# Mutating a minibinder against a Fic family protein

The target is a Fic family protein from Alphaproteobacteria.

Target sequence: MTPAGFAAQAAHLLAEINAIHPFREGNGRTQLTFLALLARHVGLPFNAEVLDRERVIEAMIESFAGSEQPLATLILDIVTEP

Starting binder: EEEIKYIRAMLAFVNGGDVEKGGLSEEEVLEAFIKVIDEWSEEEFEELLEKVGDYSEEEKERLRIFVKSLRRSRKILRNILNA

The predicted pose of the binder on its target:
Amino acid sequence: MTPAGFAAQAAHLLAEINAIHPFREGNGRTQLTFLALLARHVGLPFNAEVLDRERVIEAMIESFAGSEQPLATLILDIVTEP
Amino acid sequence: EEEIKYIRAMLAFVNGGDVEKGGLSEEEVLEAFIKVIDEWSEEEFEELLEKVGDYSEEEKERLRIFVKSLRRSRKILRNILNA
């Protein structure tokens, strides 16, 4: 799976999870850790240093509002940064 | 038995525990979540979860919510895993 393809699919997955249990309710660590498992499973790196709590929260808010693009871009940066 | 081991690994995962100290690899934890989504009924999952006495109801509830989310997202999850 390409990094861009993974980012799009993973963004959609997290958006679906957040619709049931929003990120701010204490489940965010679980989602990010699960994202790391998925990235490693498909053979992509997971660059935890790219994670910025504020950026993650902003992307999740935008996803909840109907735009998954910021979340997909964030995930792409996490799995493509050296 | 083996199902309880999977339940414990999933509980450790959703509650921020060290999964590797529990003796399961990352791939085995992912396999446990796939198994609970594809093979276990909700009733079977709950029966097994009730057998684990060393986690609080709050900790068990976190796992229930996460599994519910994964079950609703099953198709997306399979697309990722089969790539």
């Amino acid at each position: 799976m390409t990094p861009a393809g993974f980012a799009a699919q993973a963004a959609h997955l997290l958006a679906e999870i957040n619709a049931i249990h929003p990120f701010r309710e204490g489940n965010g660590r679980t989602q990010l850790t699960f994202l790391a498992l998925l990235a490693r499973h498909v053979g992509l790196p997971f660059n935890a240093e790219v994670l910025d709590r504020e950026r993650v929260i902003e992307a999740m808010i935008e996803s909840f509002a109907g735009s998954e693009q910021p979340l997909a871009t964030l995930i792409l940066d996490i799995v493509t940064e050296p | 038995e083996e199902e309880i081991k999977y339940i414990r690994a999933m509980l450790a995962f959703v509650n921020g525990g060290d999964v590797e100290k529990g003796g399961l690899s990352e791939e085995e934890v992912l396999e446990a979540f796939i198994k609970v989504i594809d093979e276990w009924s909700e009733e079977e999952f709950e029966e097994l979860l009730e057998k684990v006495g060393d986690y609080s109801e709050e900790e068990k509830e976190r796992l229930r919510i996460f599994v519910k989310s994964l079950r609703r997202s099953r198709k997306i999850l399979r697309n990722i895993l089969n790539a």

All structures and binding outcomes here are predictions, with no measurements behind them.

## Trial 1: Val14Gln, Leu30Tyr, Ser73Leu, Ile80Gln

Q: The starting binder is our template, the best design so far. Its Val14 contacts target Thr30, Leu30 meets target Phe34 and His41, Ser73 grazes target Leu13, and Ile80 rests on target Phe6, Gln9 and Leu38. What do these mutations do?

A: A weaker binder is expected. It docks differently, with Gln14 at target His21 and Leu73 reaching target Ala10, so the new side chains may not fit the original arrangement.

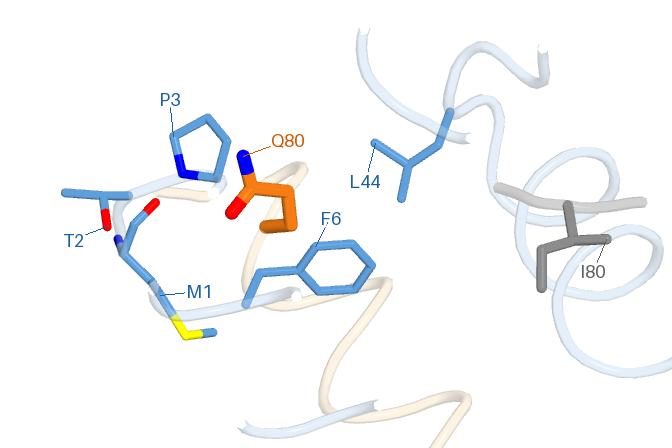
Ile80Gln near target Phe6 and Leu44, with the old binder overlaid on the new pose, the old side chain gray, the new orange and target residues blue. Only one of the repeated predictions is pictured each time, with dashes for its possible hydrogen bonds; the text goes by what most predictions agree on, which may be fewer bonds.

## Trial 2: Met10Ala, Arg62Asn

Q: Neither binder residue touches the target consistently. Does replacing them matter?

A: Predicted binding is about the same, and the template stays. Neither replacement makes steady contact either.

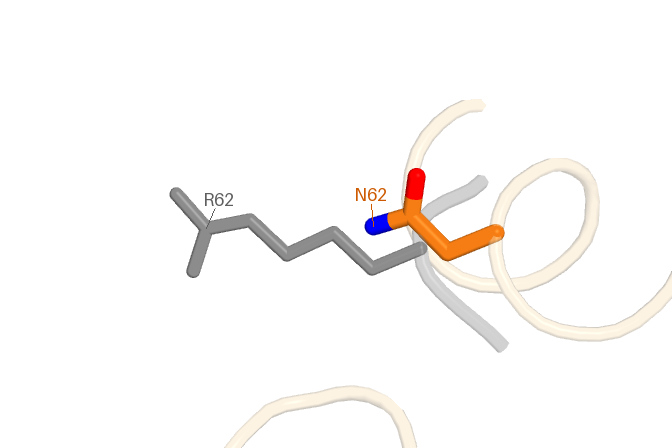
Arg62Asn, with no target residue near enough to draw.

## Trial 3: Met10Ala, Glu26Asp, Ser69Gly, Ser73Ala

Q: Binder Met10 lacks steady contact, Glu26 forms a salt bridge with target Arg40, and both serines graze target Ile17. What if they all shrink?

A: This is expected to be a stronger binder and becomes the template. Asp26 keeps the salt bridge, Gly69 and Ala73 only brush the target, and binder Val29 and Leu30 gain contact with target Leu37. Small residues may let the helices settle better, though no single mutation can be credited.

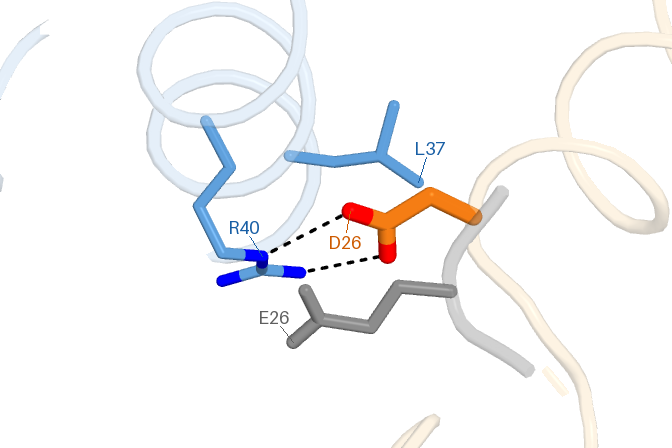
Glu26Asp beside target Leu37 and Arg40.

## Trial 4: Ala73Leu, Leu81Val

Q: Binder Ala73 skims target Leu13 and Glu16, while Leu81 meets target His41 through packing and a backbone hydrogen bond. How does enlarging one and shortening the other fare?

A: The variant is expected to bind more weakly. Leu73 presses on the same neighbors, and Val81 keeps only the hydrogen bond. Binder Leu77 loses target Leu38, suggesting a less well seated helix.

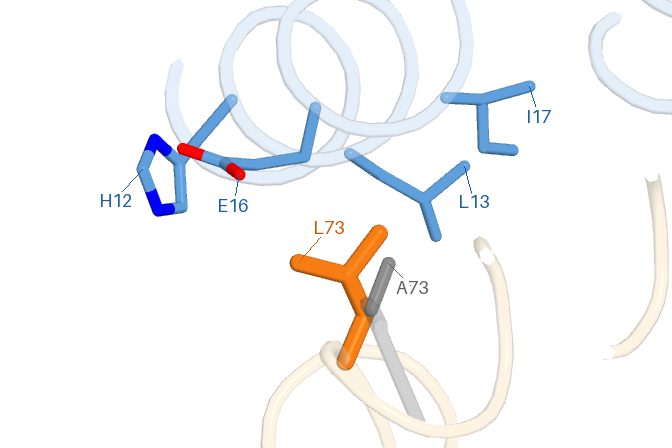
Ala73Leu near target Leu13, Glu16 and Ile17.

## Trial 5: Leu30Ile, Ile80Trp

Q: Binder Leu30 touches target Phe34, Leu37 and His41, and Ile80 touches target Phe6, Gln9 and Leu38. What follows from reshaping both?

A: Expect a weaker binder. Trp80 reaches further and hydrogen-bonds to target Gln9, but Ile30 loses target Phe34 and binder Ile76 loses target Leu13. The large ring may gain contact at its neighbors' expense.

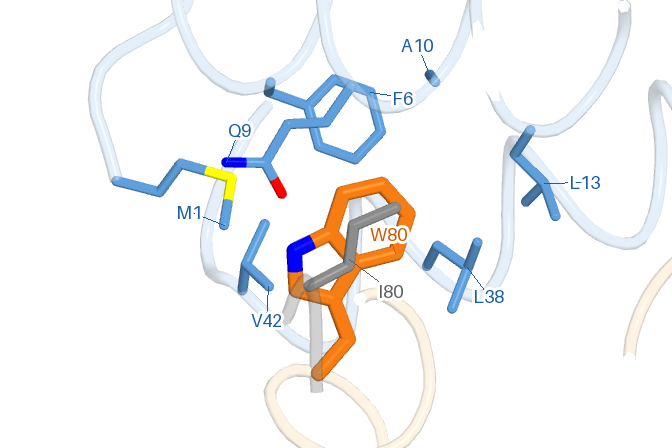
Ile80Trp among target Phe6, Gln9, Ala10 and Leu38.

## Trial 6: Phe13Met, Leu30Phe, Gly69Ile, Arg72Ile

Q: Binder Phe13 and Leu30 both contact target Phe34, Gly69 lies near target Ile17 and Ile20, and Arg72 pairs with target Glu16. How do these nonpolar replacements fare?

A: Predicted binding weakens. Ile69 now packs against those isoleucines and Phe30 reaches target Leu38, but Ile72 cannot form the salt bridge. That loss, or crowding at binder position 69, may outweigh the added packing.

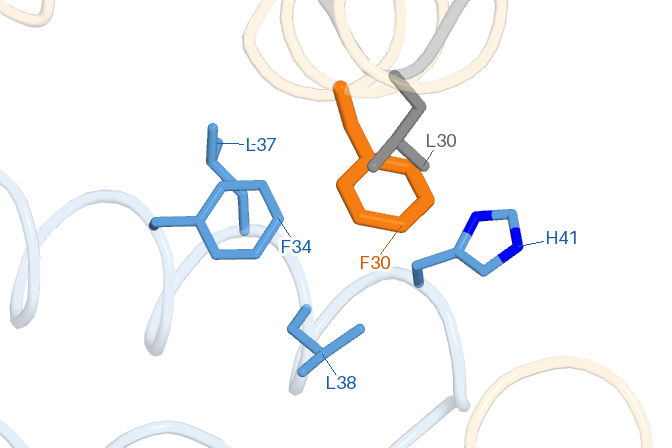
Leu30Phe with target Phe34, Leu37, Leu38 and His41.

## Trial 7: Arg8Phe, Gly23Phe, Ile65Lys, Ala73Asn

Q: Binder Arg8 and Gly23 have no regular target partner, Ile65 touches target His21, and Ala73 skims target Leu13 and Glu16. What happens here?

A: Binding is expected to be essentially unchanged, so the template stands. Lys65 lies against target Ile20 and His21, probably using its hydrocarbon stem, and Asn73 fits against target Leu13 and Glu16.

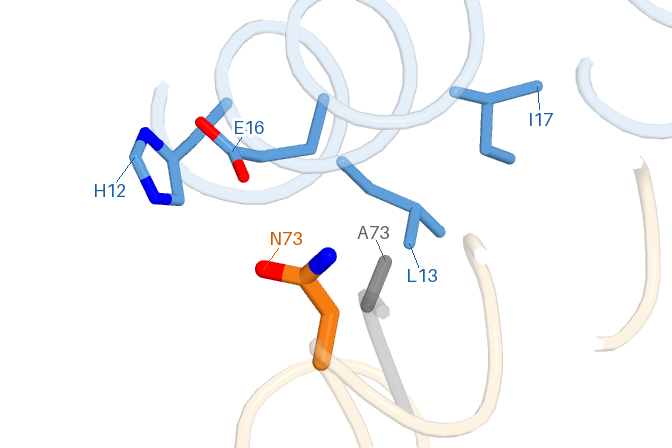
Ala73Asn near target Leu13 and Glu16.

## Trial 8: Leu77Glu, Leu81Ser

Q: Binder Leu77 covers target Phe34 and Leu38, and Leu81 meets target His41. What if both turn polar?

A: A far weaker binder is expected, and no reliable docking emerges. Burying glutamate's charge against nonpolar side chains is a likely cost, since nothing there replaces the water it sheds.

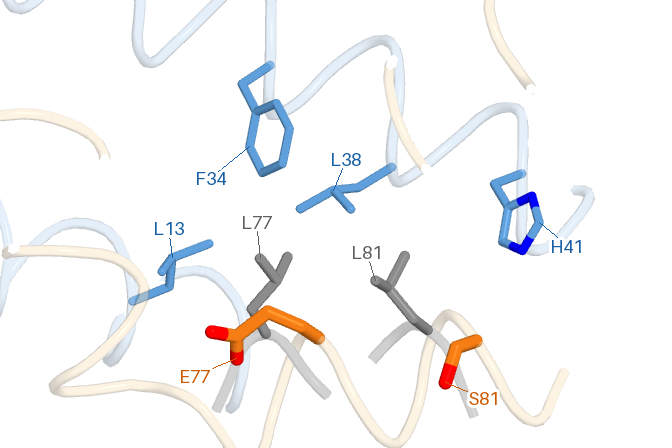
Leu77Glu and Leu81Ser with target Phe34, Leu38 and His41.

## Trial 9: Asp26Trp, Gly69Phe

Q: Binder Asp26 pairs with target Arg40, and Gly69 brushes target Ile17 and Ile20. What do aromatic rings do here?

A: They give a predicted weaker binder. Both rings find contacts, but the salt bridge disappears and binder Val14 leaves target Thr30, perhaps because the bulk shifts the binder.

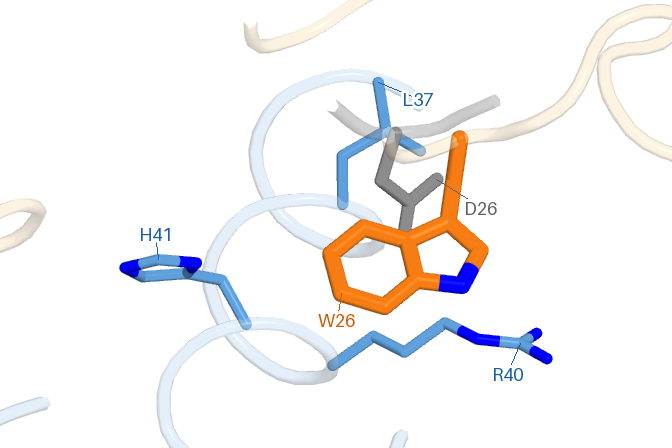
Asp26Trp beside target Leu37, Arg40 and His41.

## Trial 10: Leu70Lys, Asn79Tyr

Q: Binder Leu70 sits against target Ile17 and Phe34, while Asn79 grazes target Met1 and Gln9. How do lysine and tyrosine compare?

A: This design is expected to bind far more weakly. Its placement is too uncertain to read contacts from, but a charge facing that hydrophobic patch is the likelier cause.

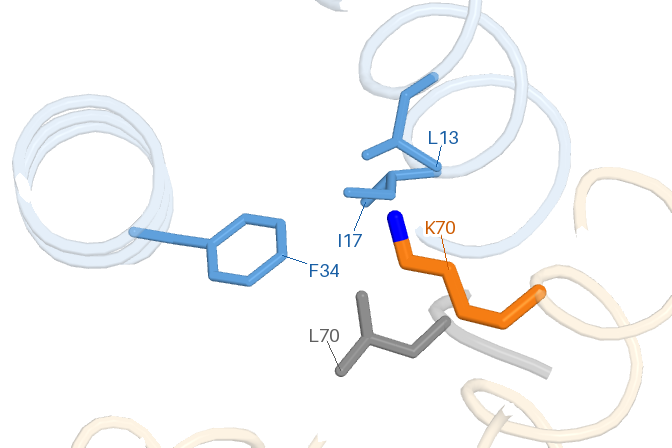
Leu70Lys with target Leu13, Ile17 and Phe34.

## Trial 11: Glu1Ser, Leu70Val

Q: Binder Glu1 makes no lasting contact, and Leu70 touches target Ile17 and Phe34. What comes of shortening both?

A: We expect a stronger binder, and both mutations enter the template. Val70 only grazes target Ile17, but binder Phe33, Phe66 and Ala73 gain packing on target Phe34, Ile17 and Leu13, respectively. A smaller, still nonpolar residue may make room for its neighbors.

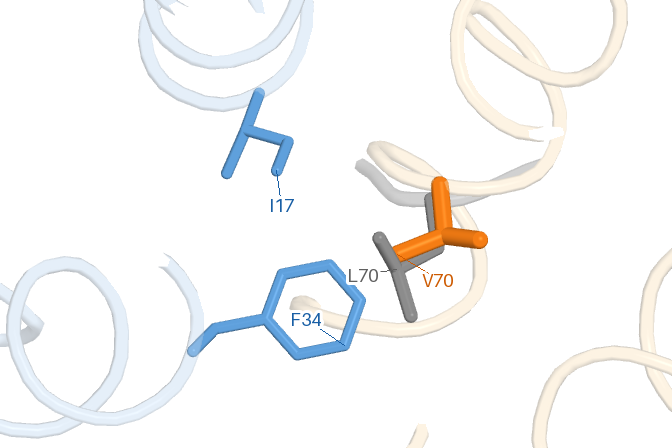
Leu70Val beside target Ile17 and Phe34.

## Trial 12: Leu81Ser, Ala83Trp

Q: Binder Leu81 contacts target His41, and Ala83 rests on target Met1. What does altering this end of the chain do?

A: Predicted binding is much weaker. Ser81 keeps the backbone hydrogen bond without the packing, and Trp83 leaves target Met1. The binder's tail may be poorly anchored as a result.

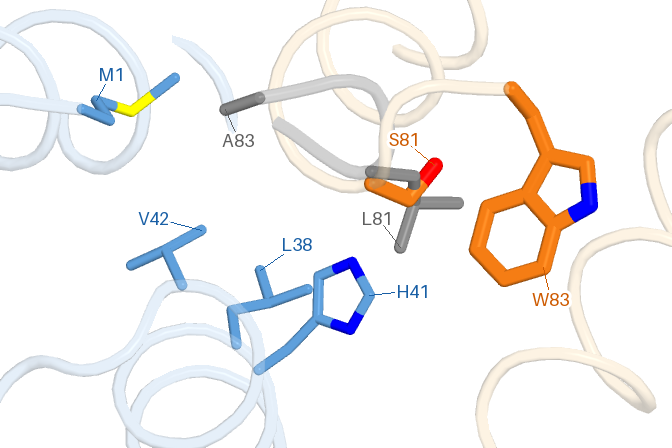
Leu81Ser and Ala83Trp with target Met1, Leu38 and His41.

## Trial 13: Glu3Lys, Ile4Glu, Val14Ala, Asn79Arg

Q: Binder Glu3 and Ile4 lack steady contacts, Val14 packs against and hydrogen-bonds to target Thr30, and Asn79 skims target Met1 and Gln9. Which way does this set go?

A: It is expected to be a weaker binder. Arg79 hydrogen-bonds to target Gln9, but Ala14 retains only its backbone bond and binder Phe33 loses target Phe34. The lost packing may dominate.

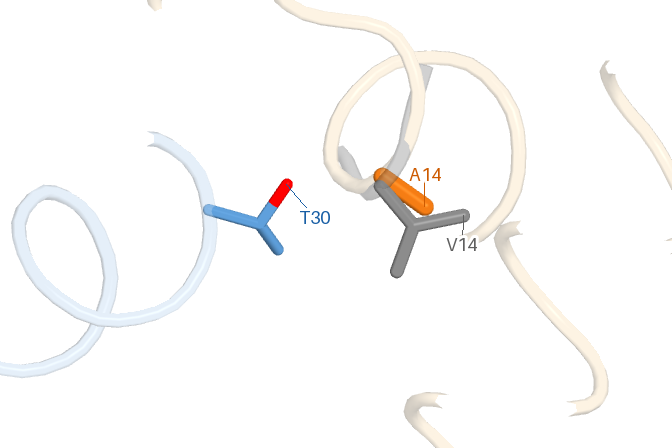
Val14Ala beside target Thr30.

## Trial 14: Val14His, Gly16Gln, Leu30Tyr, Ala73Arg

Q: Binder Val14 meets target Thr30, Gly16 has no regular partner, Leu30 touches target Leu37 and His41, and Ala73 touches target Leu13 and Glu16. What if they all grow?

A: A much weaker binder is predicted. Arg73 gains a salt bridge to target Glu16, yet His14 loses the backbone bond to target Thr30, Tyr30 loses target His41, and binder Phe13 loses target Phe34. Charge pairing apparently cannot offset the disturbed fit.

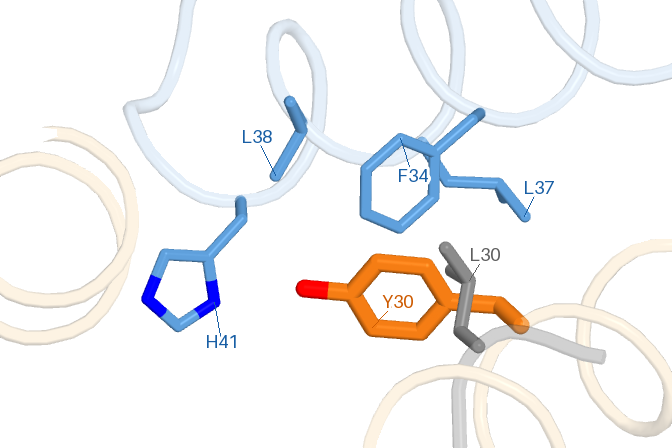
Leu30Tyr near target Phe34, Leu37 and His41, with the old binder overlaid on the new pose.

## Trial 15: Ile65Thr, Gly69Tyr

Q: Binder Ile65 rests on target His21, and Gly69 brushes target Ile17 and Ile20. What results from shrinking one and enlarging the other?

A: The pair is expected to weaken binding. Tyr69 reaches target Ile17 and His21, but Thr65 loses contact and binder Phe66 loses target Ile17. Bulk at position 69 may prop the binder's helix away.

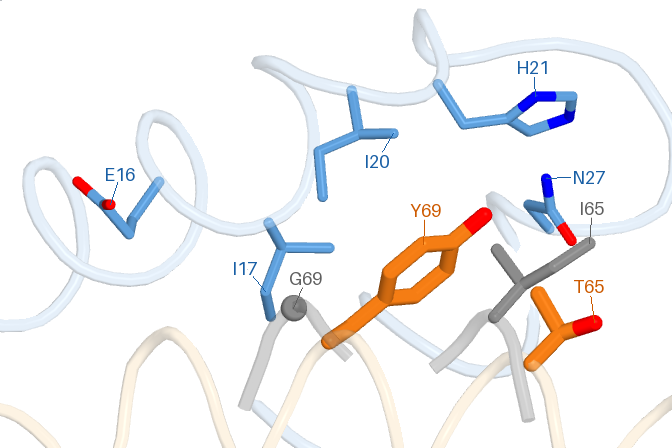
Gly69Tyr and Ile65Thr near target Ile17, Ile20 and His21.

## Trial 16: Gly16Ala, Ile76Thr

Q: Binder Gly16 lacks steady contact, while Ile76 lies against target Gln9, His12 and Leu13. How do alanine and threonine fare?

A: This is expected to be a stronger binder and becomes the template. Thr76 keeps the same partners and may suit their partly polar character. Ala16 grazes target Arg29 and may steady the adjoining loop, where binder Gly17 gains a backbone hydrogen bond to target Thr33. Binder Lys21 also nears target Arg29, a possible repulsion.

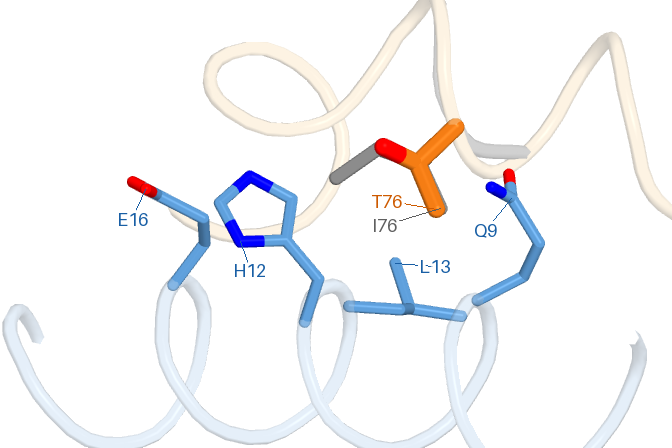
Ile76Thr among target Gln9, His12 and Leu13.

## What the target wants

The best design carries Glu1Ser, Met10Ala, Gly16Ala, Glu26Asp, Ser69Gly, Leu70Val, Ser73Ala and Ile76Thr, and is expected to be a far stronger binder than the start.

Final binder: SEEIKYIRAALAFVNAGDVEKGGLSDEEVLEAFIKVIDEWSEEEFEELLEKVGDYSEEEKERLRIFVKGVRRARKTLRNILNA

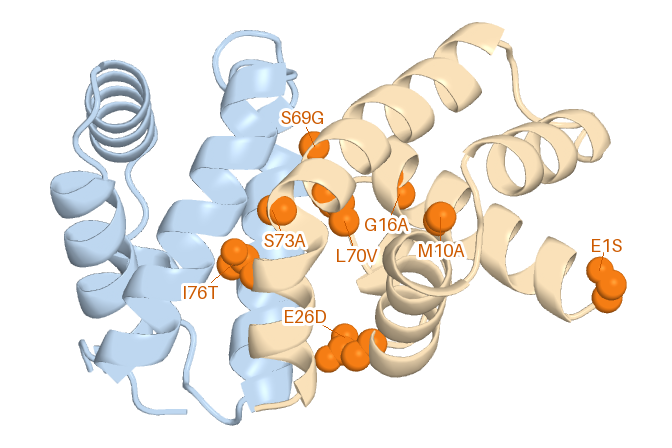
The final complex, with the target pale blue, the binder pale orange and mutated side chains as orange spheres.

Because mutations came in groups, preferences at single positions are inferences. The predictions favor nonpolar cover for target Phe6, Leu13, Ile17, Phe34, Leu37 and Leu38, supplied by binder Phe13, Val29, Leu30, Phe33, Phe66, Val70, Leu77 and Ile80. Around that core, they favor an acid at binder position 26 for target Arg40, a base at 72 for target Glu16, and backbone hydrogen bonds from binder Val14, Gly17 and Leu81 to target Thr30, Thr33 and His41.

Along the binder's last helix, they favor modest side chains: Gly69, Val70, Ala73 and Thr76. They disfavor bulk at 69, leucine or arginine at 73, charge at 70 or 77, and the replacements tried for binder Val14, Leu30, Ile80 and Leu81. In these models, a side chain that gains contacts is a poor bargain when its neighbors lose their fit.